# A nanobody against a red algal ferredoxin

An arginine stands out on this face of ferredoxin, a positive charge in a loop beside a strongly acidic helix. The target is the ferredoxin of Rhodymeniophycidae, a small iron-sulfur electron carrier, and the binder is a nanobody of 124 residues. Every structure and outcome here is a computer prediction, and none has been measured.

Target sequence: MPKYQVTLIMPNSTATIECPDRDYILDIAEDSGIDLPYSCRVGGCYKCIGRIKDGSVNQQDQTILENKHLADNWVLTCAAYPKSNCTIITHQEDEFLN

Starting nanobody: DVQLVESGGGLVQPGGSLRLSCAYSGSLSGSFHMDWYRQAPGKERELVAGIKYIKRRGADSTNYADSVKGRFTISRDSAKNTVYLQMNSLKPEDTAVYYCNAYVLVSVTWDDYWGQGTQVTVSS

Predicted complex (target, then binder):
């Protein structure tokens, strides 16, 4: 099973998880003991939003990001599979909405 | 440690059915994948069907290779520590050794366990 190193840059810390390419980043972060913001868990709200600093994801299951947001590296971690080793800045809802 | 024991393989005519069992020892706490792979002679091992449990979601989800969709069904009986693969409408190209695989998140790393395999032969 392919898996990737996902580095999460959080407001007060940085952590790396091993996430299979068939699992959502939010889910595996939580099961690895890392608390990330969420509400819906289905890619339908912005609570889990982050910004990809490096690497790529598959977020075909998300429903609310427009093509311009995807081009600007916004990611809904509750609906994103890693496609490579990646680095994601988390806790980005305020940045996204402003 | 998790140990996996497959059973239920055998010889069956085309159009027949078999049910494979994968009994696992030990407790699966947390998130895991339980997959069936198969390997025919001269071919690479391929994923057939998978069932996963993600702790924070609280429910199983399943996936299937295109070649088996509609014919095979994966299920789990957690009370019996067993994963099943129901194989219907079997074809000669389903002939292979079938392997049970468990992929278990322990803390921050994934542990990978394999059974010894069970032969399925579909022939007249």
């Amino acid at each position: 099973m392919p898996k990737y190193q996902v580095t999460l840059i959080m407001p007060n810390s940085t952590a790396t998880i091993e996430c299979p390419d068939r699992d959502y980043i939010l889910d595996i972060a939580e099961d690895s003991g890392i608390d990330l913001p969420y509400s819906c868990r289905v890619g339908g709200c912005y609570k889990c939003i982050g910004r990809i600093k490096d690497g790529s994801v598959n977020q075909q299951d998300q429903t609310i990001l427009e093509n311009k947001h995807l081009a600007d590296n916004w990611v809904l971690t509750c609906a994103a599979y890693p496609k490579s080793n990646c680095t994601i800045i988390t806790h980005q809802e305020d940045e996204f909405l402003n | 440690d998790v140990q996996l024991v497959e059973s239920g393989g055998g010889l069956v005519q085309p159009g027949g059915s078999l049910r494979l069992s994968c009994a696992y020892s030990g407790s699966l706490s947390g998130s895991f994948h339980m997959d069936w792979y198969r390997q025919a002679p001269g071919k690479e091992r391929e994923l057939v069907a998978g069932i996963k449990y993600i702790k924070r979601r609280g429910a199983d989800s399943t996936n299937y290779a295109d070649s088996v969709k509609g014919r095979f069904t994966i299920s789990r009986d957690s009370a019996k520590n067993t994963v099943y693969l129901q194989m219907n409408s079997l074809k000669p190209e389903d002939t292979a050794v079938y392997y049970c695989n468990a992929y278990v998140l322990v803390s921050v790393t994934w542990d990978d366990y394999w059974g010894q395999g069970t032969q399925v032969t579909v022939s007249s």

Numbering runs sequentially along each chain, without an antibody scheme. The arginine is the target's Arg22, and its neighbor Asp23 leads toward the helix bearing Asp27, Ile28, Glu30, Asp31 and Ser32. Nearby lie the target's N-terminal Met1 and the strand residues Lys3, Glu18 and Pro20.

Each step changes the nanobody and compares the result with the reference, the best design so far. At first, that is the starting sequence.

## The loops around the acidic helix

The first change is S31R in CDR1, where the binder's Ser31 hydrogen bonds to the target's Asp31. Predicted binding is reduced, and serine stays. The arginine forms salt bridges with the target's Asp23 and Asp31 and lies against its Ile28. In CDR2, Arg56 gains salt bridges to the helix, while Ile54 and Arg57 lose their packing against the target's Asp27. That disturbance may offset the new charge pairs, but the contacts give no clear explanation.

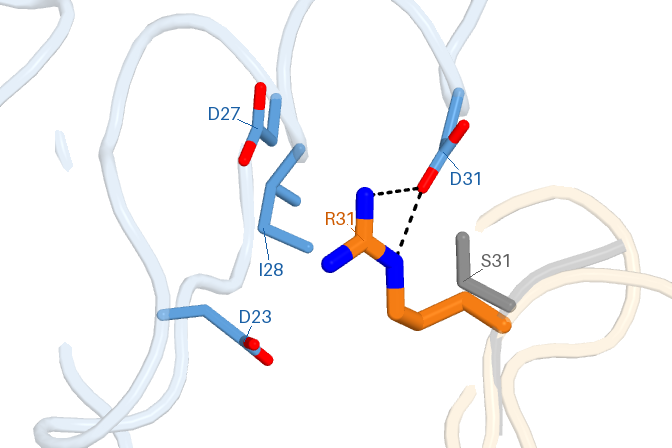
The S31R change near target Asp23, Asp27, Ile28 and Asp31, with the old side chain in gray, the new one in orange and target residues in blue. These views use one predicted model apiece and draw its polar contacts as dashes; the text follows the consensus of the predictions, so the two can differ.

Next comes S107T in CDR3, at a serine that only grazes the target's Asp31 and Ser32. The change is predicted to be neutral and is not kept. Threonine makes the same faint contact, so its extra methyl group probably has nothing to press against.

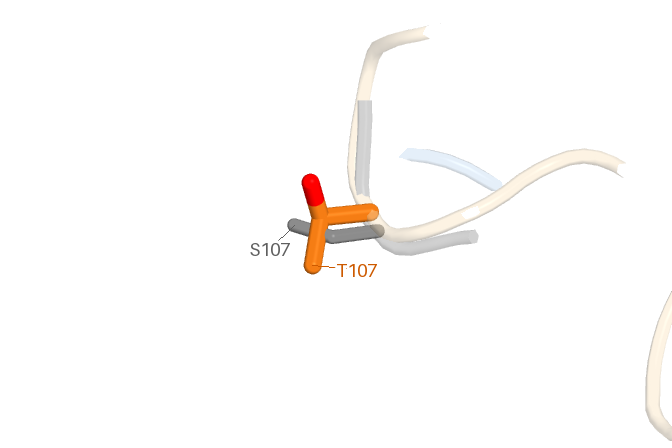
The S107T change, with no target residue close enough to be drawn.

I54T puts a polar side chain in CDR2, replacing an isoleucine that rests on the target's Asp27. Predicted binding is unchanged, and the reference stands. Threonine keeps that contact, perhaps because it shares isoleucine's branched shape. The binder's Lys55 backbone gains a hydrogen bond to the target's Asp31, and Arg56 pairs with the target's Glu30, to no net benefit.

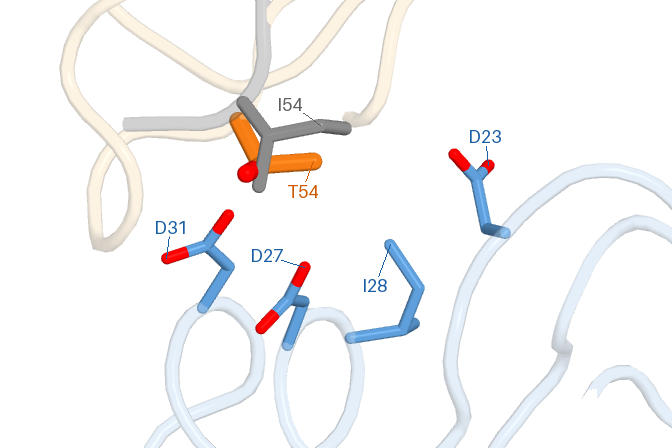
The I54T change beside target Asp23, Asp27, Ile28 and Asp31.

The following step combines S31I and T109L. The binder's Ser31 has its hydrogen bond to the target's Asp31, and Thr109 only brushes the target's Glu18. Together the changes are computed to be neutral, and neither is retained. Ile31 lies against the target's Asp27, Ile28 and Asp31, while Leu109 finds no lasting contact. Packing may compensate for the lost hydrogen bond, although the two effects cannot be separated.

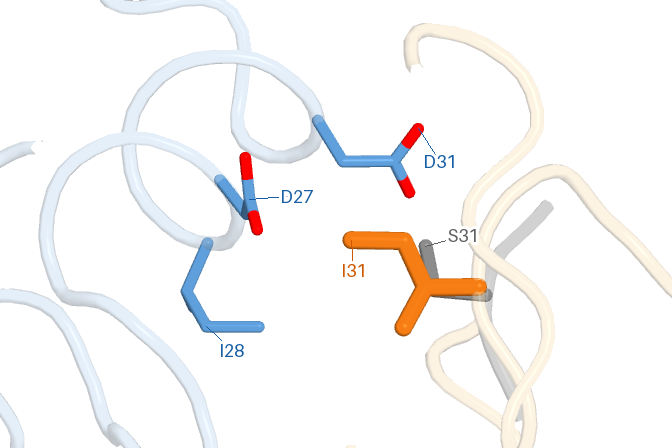
The S31I change with target Asp27, Ile28 and Asp31.

S107N offers an amide in place of the serine at the fringe of the target's Asp31 and Ser32. Predicted binding stays about level, so the reference is unchanged. Asparagine hardly reaches those residues either. The binder's Val108 settles against the target's Ser32, while Tyr103 loses a hydrogen bond to the target's Lys3, and these shifts may cancel.

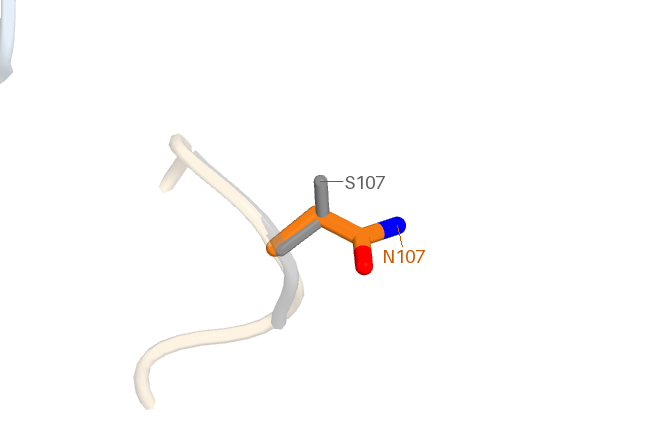
The S107N change, shown without target residues because none is near enough.

With I54Y, an aromatic ring replaces the isoleucine lying on the target's Asp27. This is predicted to be neutral and is set aside. Tyrosine hydrogen bonds to the target's Asp23 and packs against Asp23, Asp27 and Ile28, and the nearby CDR2 backbone gains hydrogen bonds to the target's Asp31. However, the binder's Lys52 loses its salt bridge to Asp23, and Arg57 loses contacts with the target's Tyr24 and Arg41. The ring seems to gain at its neighbors' expense.

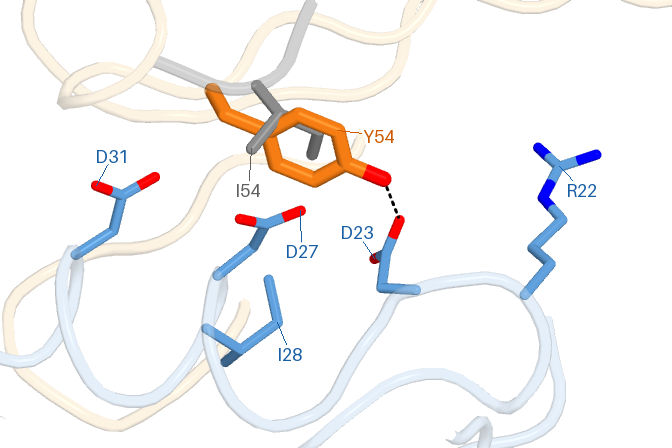
The I54Y change among target Arg22, Asp23, Asp27, Ile28 and Asp31.

## The strand edge and the CDR1 contacts

W110H shrinks a CDR3 tryptophan that covers the target's Glu18, Pro20 and Ile28 and hydrogen bonds to the Glu18 backbone. Predicted binding is essentially unchanged, and tryptophan remains. Histidine holds no steady contact with the target, but the binder's Leu105 shifts from the target's Asp31 to Ile28, Leu47 meets the target's Arg22, and His33 packs against the target's Asp23. These adjustments may make up the loss. A residue can touch a great deal and still be replaceable.

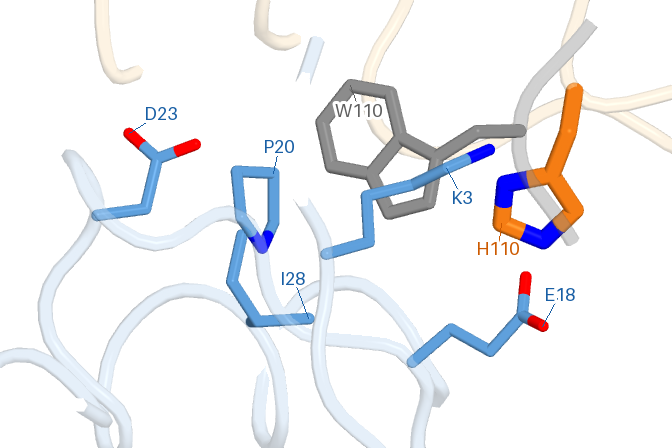
The W110H change with target Lys3, Glu18, Pro20, Asp23 and Ile28.

H33F exchanges one ring for another in CDR1, where His33 leans on the target's Met1 and hydrogen bonds to its Asp23. The change is computed to be strongly unfavorable and is dropped. No reliable bound arrangement emerges, so there are no new contacts to read. Phenylalanine is larger and lacks histidine's ring nitrogens, which suggests that this site needs a particular combination of shape and hydrogen bonding.

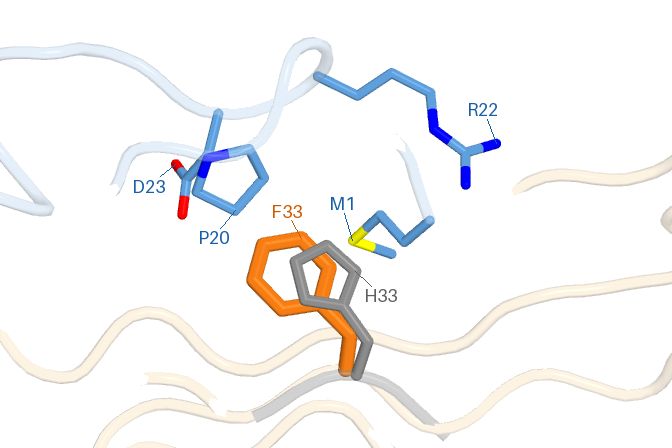
The H33F change near target Met1, Pro20, Arg22 and Asp23.

S31N returns to the binder serine that hydrogen bonds to the target's Asp31. This variant is expected to be a weaker binder, and the reference holds. Asparagine preserves the hydrogen bond, so the contacts do not account for the decline. Size alone is an unconvincing explanation, since isoleucine was tolerated here alongside T109L.

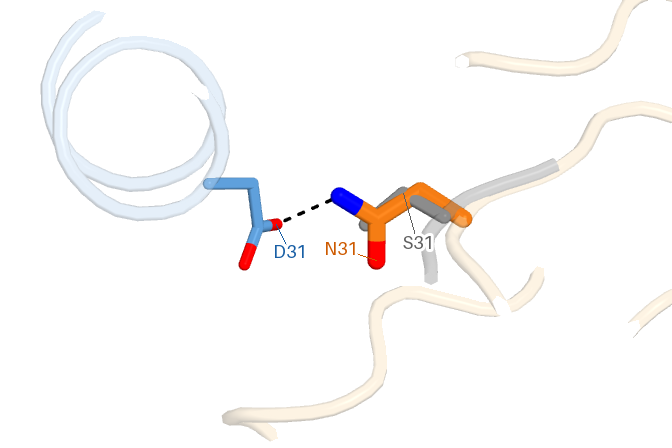
The S31N change beside target Asp31.

## The helix surface and its rim

R56V removes a positive charge from CDR2, where Arg56 lies against the target's Glu30. Predicted binding is improved, and this design becomes the reference. Valine nestles against the target's Asp27, Glu30 and Asp31. Acidic side chains have carbon stems as well as charged tips, and a short, branched group probably fits those stems better than a long, flexible arginine, which formed no salt bridge in the previous reference.

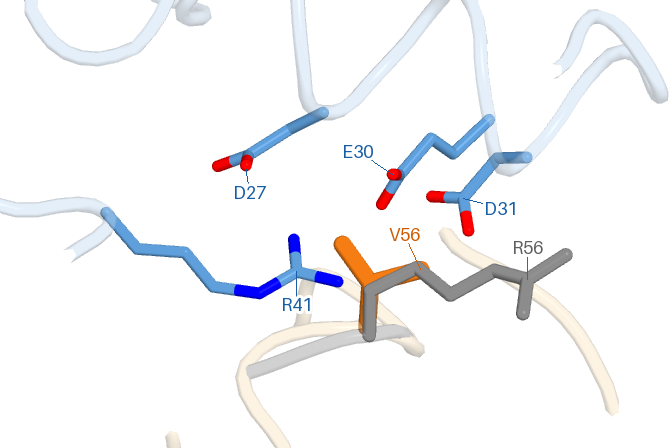
The R56V change with target Asp27, Glu30, Asp31 and Arg41.

G30S adds a side chain at the binder's Gly30, which has no persistent contact with the target. The change is predicted to be neutral and is not adopted. Serine also stays clear of the target, a likely reason it matters so little. Elsewhere, the backbones of Lys55 and Val108 gain hydrogen bonds to the target's Asp31 and Glu18, respectively, while His33 loses packing against the target's Arg22.

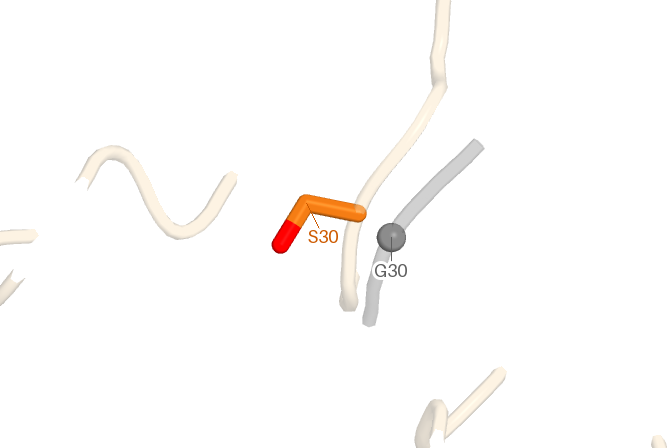
The G30S change, with no target residue near enough to appear.

K55Q neutralizes a CDR2 lysine that only skims the target's Asp31. Predicted binding is unchanged, and lysine is retained. Gln55 hydrogen bonds to Asp31 through its backbone, an interaction that needs no particular side chain. The lysine's charge apparently contributes little, despite the acid nearby.

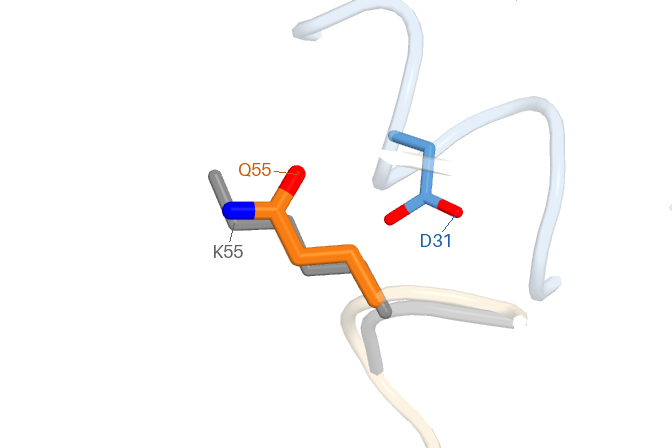
The K55Q change next to target Asp31.

## The arginine loop, the N-terminus and the adjoining helix

D35E lengthens the binder acid that forms a salt bridge with the target's Arg22. The computed effect is neutral, so aspartate stays. Glutamate maintains the bridge, though Tyr103 loses its hydrogen bond to the target's Lys3. The flexible arginine can probably accommodate either length.

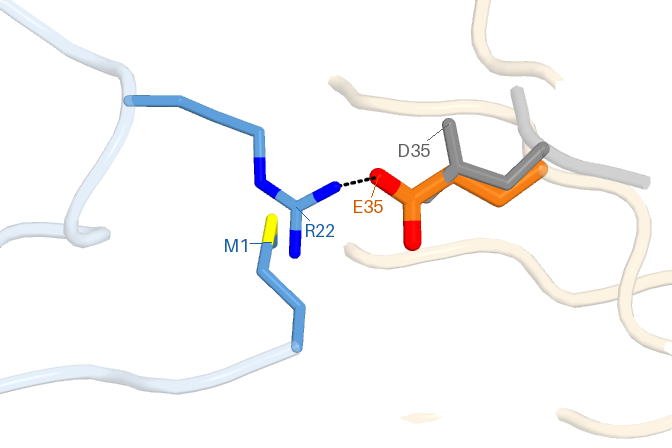
The D35E change with target Met1 and Arg22.

I54T now appears alongside Val56, again replacing the isoleucine on the target's Asp27. It is predicted to be neutral here too, and is not carried forward. Threonine both packs against Asp27 and hydrogen bonds to it, while the backbones of Lys55 and Val56 bond to the target's Asp31 and Arg41, respectively. On an exposed surface, such bonds may do little more than replace bonds to water.

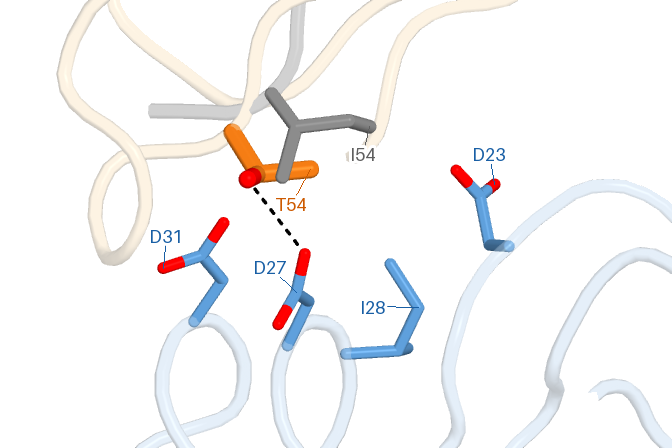
The I54T change in the Val56 background, near target Asp23, Asp27, Ile28 and Asp31.

Y103A cuts a CDR3 tyrosine back to a methyl group. The tyrosine rests on the target's Met1 and Pro20 and hydrogen bonds to its Lys3. The result is expected to be a much stronger binder and becomes the new reference.

Alanine scarcely reaches Met1 and Lys3, and the new contacts arise elsewhere. In the framework, Tyr37 hydrogen bonds to the target's Met1 backbone and Leu47 packs against the target's Arg22, which His33 no longer packs against. Ile54 also reaches the target's Ile28. The bulky ring probably prevented the two surfaces from seating well, despite its own contacts.

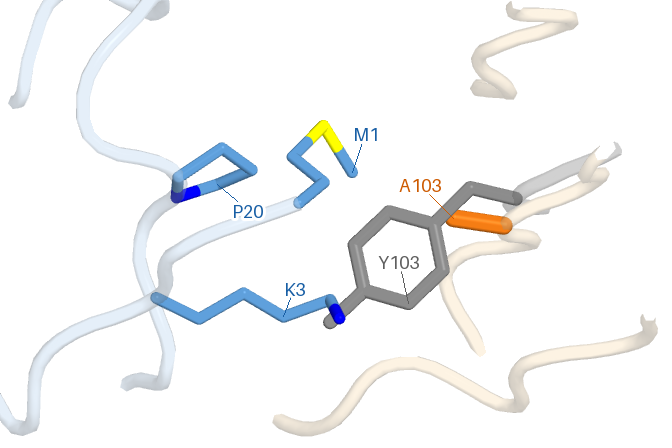
The Y103A change with target Met1, Lys3 and Pro20.

D35S removes the binder's charged partner for the target's Arg22. Predicted binding stays about the same, and the reference keeps aspartate. Serine makes no lasting contact, and the binder's Leu47 and Asn63 also let go of Arg22, while His33 regains packing against it. The salt bridge appears dispensable, perhaps because it only just repays the cost of taking both charges out of water.

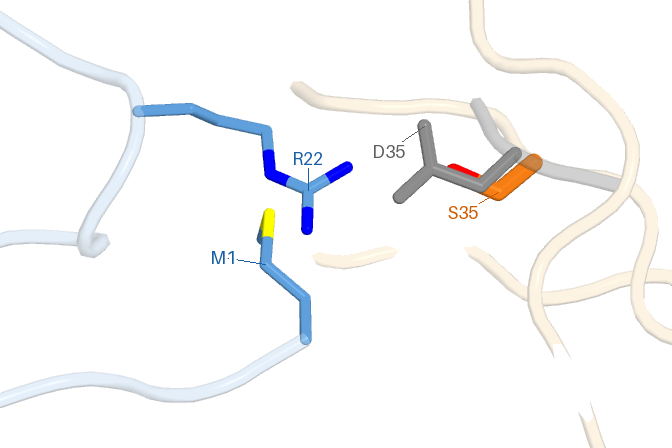
The D35S change near target Met1 and Arg22.

H33R replaces the histidine that, in this reference, touches the target's Met1 and hydrogen bonds to both Arg22 and Asp23. The change is predicted to be strongly deleterious and is discarded. Arginine only grazes Met1, and the binder's Asp35 and Asn63 lose their bonds to Arg22. Charge repulsion may contribute, but uncharged phenylalanine also fares badly, so losing histidine's particular fit is the more general explanation.

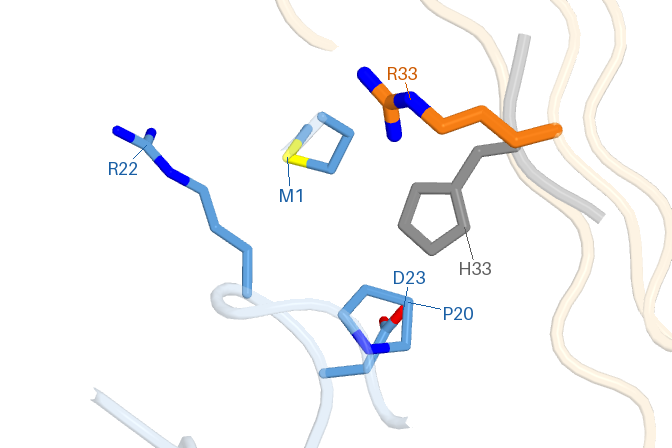
The H33R change among target Met1, Pro20, Arg22 and Asp23.

I54L and S107Y are introduced together. Ile54 lies against the target's Asp27 and Ile28, and the Ser107 backbone hydrogen bonds to the target's Ser32. The pair is computed to be favorable, and both changes enter the reference.

Leu54 keeps only the Ile28 contact, and Tyr107 preserves the backbone bond. The binder's Ser31 gains packing against the target's Asp31, while Arg57 loses packing on the target's Asp27 and a bond to its Arg41 backbone. These contacts do not readily explain the gain, and neither change can be credited alone.

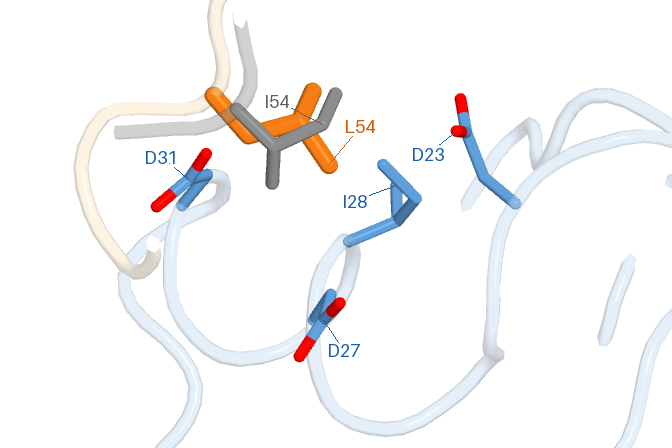
The I54L change with target Asp23, Asp27, Ile28 and Asp31.

H33Q puts an amide where the binder's histidine meets the target's Met1, Arg22 and Asp23. Predicted binding is sharply reduced, and histidine stays. Glutamine makes only a glancing contact with Met1. The binder's Lys52 gains packing against Asp23, but it loses its bond to the Arg22 backbone, and Asp35 and Leu47 lose Arg22 as well. Hydrogen bonding capacity alone seems insufficient, and the compact, rigid ring probably helps organize the surrounding contacts.

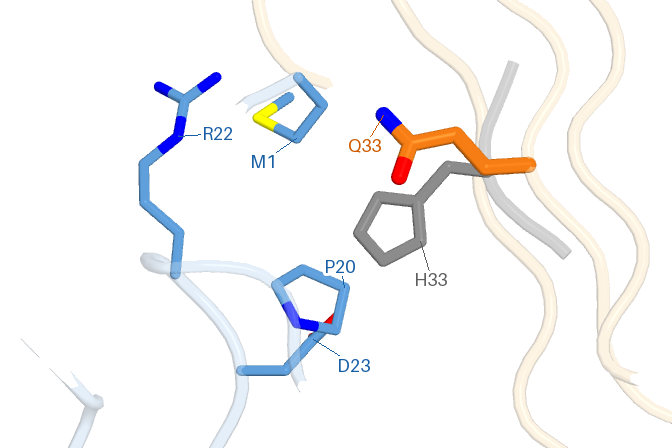
The H33Q change near target Met1, Pro20, Arg22 and Asp23.

## What this ferredoxin wants from a binder

The best design carries I54L, R56V, Y103A and S107Y. Its interface is modelled with confidence, and it is expected to be a much stronger binder than the starting nanobody.

Final sequence: DVQLVESGGGLVQPGGSLRLSCAYSGSLSGSFHMDWYRQAPGKERELVAGIKYLKVRGADSTNYADSVKGRFTISRDSAKNTVYLQMNSLKPEDTAVYYCNAAVLVYVTWDDYWGQGTQVTVSS

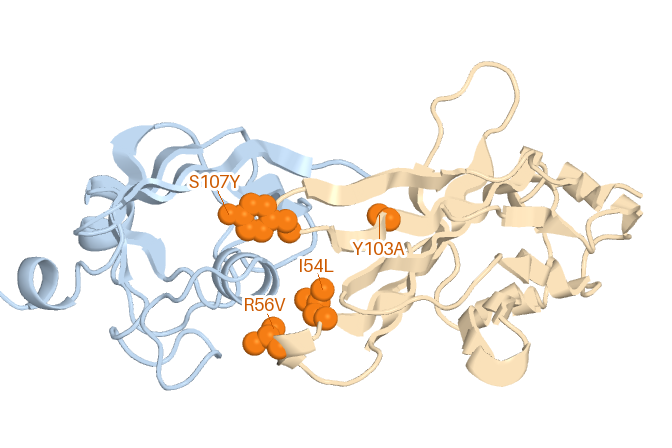
The final complex, with the target in pale blue, the binder in pale orange and the side chains that differ from the start as orange spheres.

At the target's Met1, Arg22 and Asp23, the predictions favor histidine at binder position 33 over phenylalanine, arginine or glutamine, all by a wide margin. Tyr37, Leu47 and Lys52 support this patch in the model, though they are never varied. Position 35 accepts either acid or serine. Position 103 does much better with alanine than tyrosine, apparently because the framework needs room to approach.

Along the acidic helix, the predictions favor compact, nonpolar valine at binder position 56 and the combination of Leu54 with Tyr107. Serine remains the preferred choice at position 31, while the untested Arg57 supplies a salt bridge to the target's Asp27. At the strand edge, Val108 and Trp110 bond to the target's Glu18 backbone and Asp112 pairs with its Lys3, although the tryptophan is replaceable by histidine in the starting design.

The predictions argue against replacing His33, restoring the tyrosine at 103, or putting arginine or asparagine at 31. They also discourage adding positive charge merely because the helix is acidic: here they favor a close fit over extra charge pairs.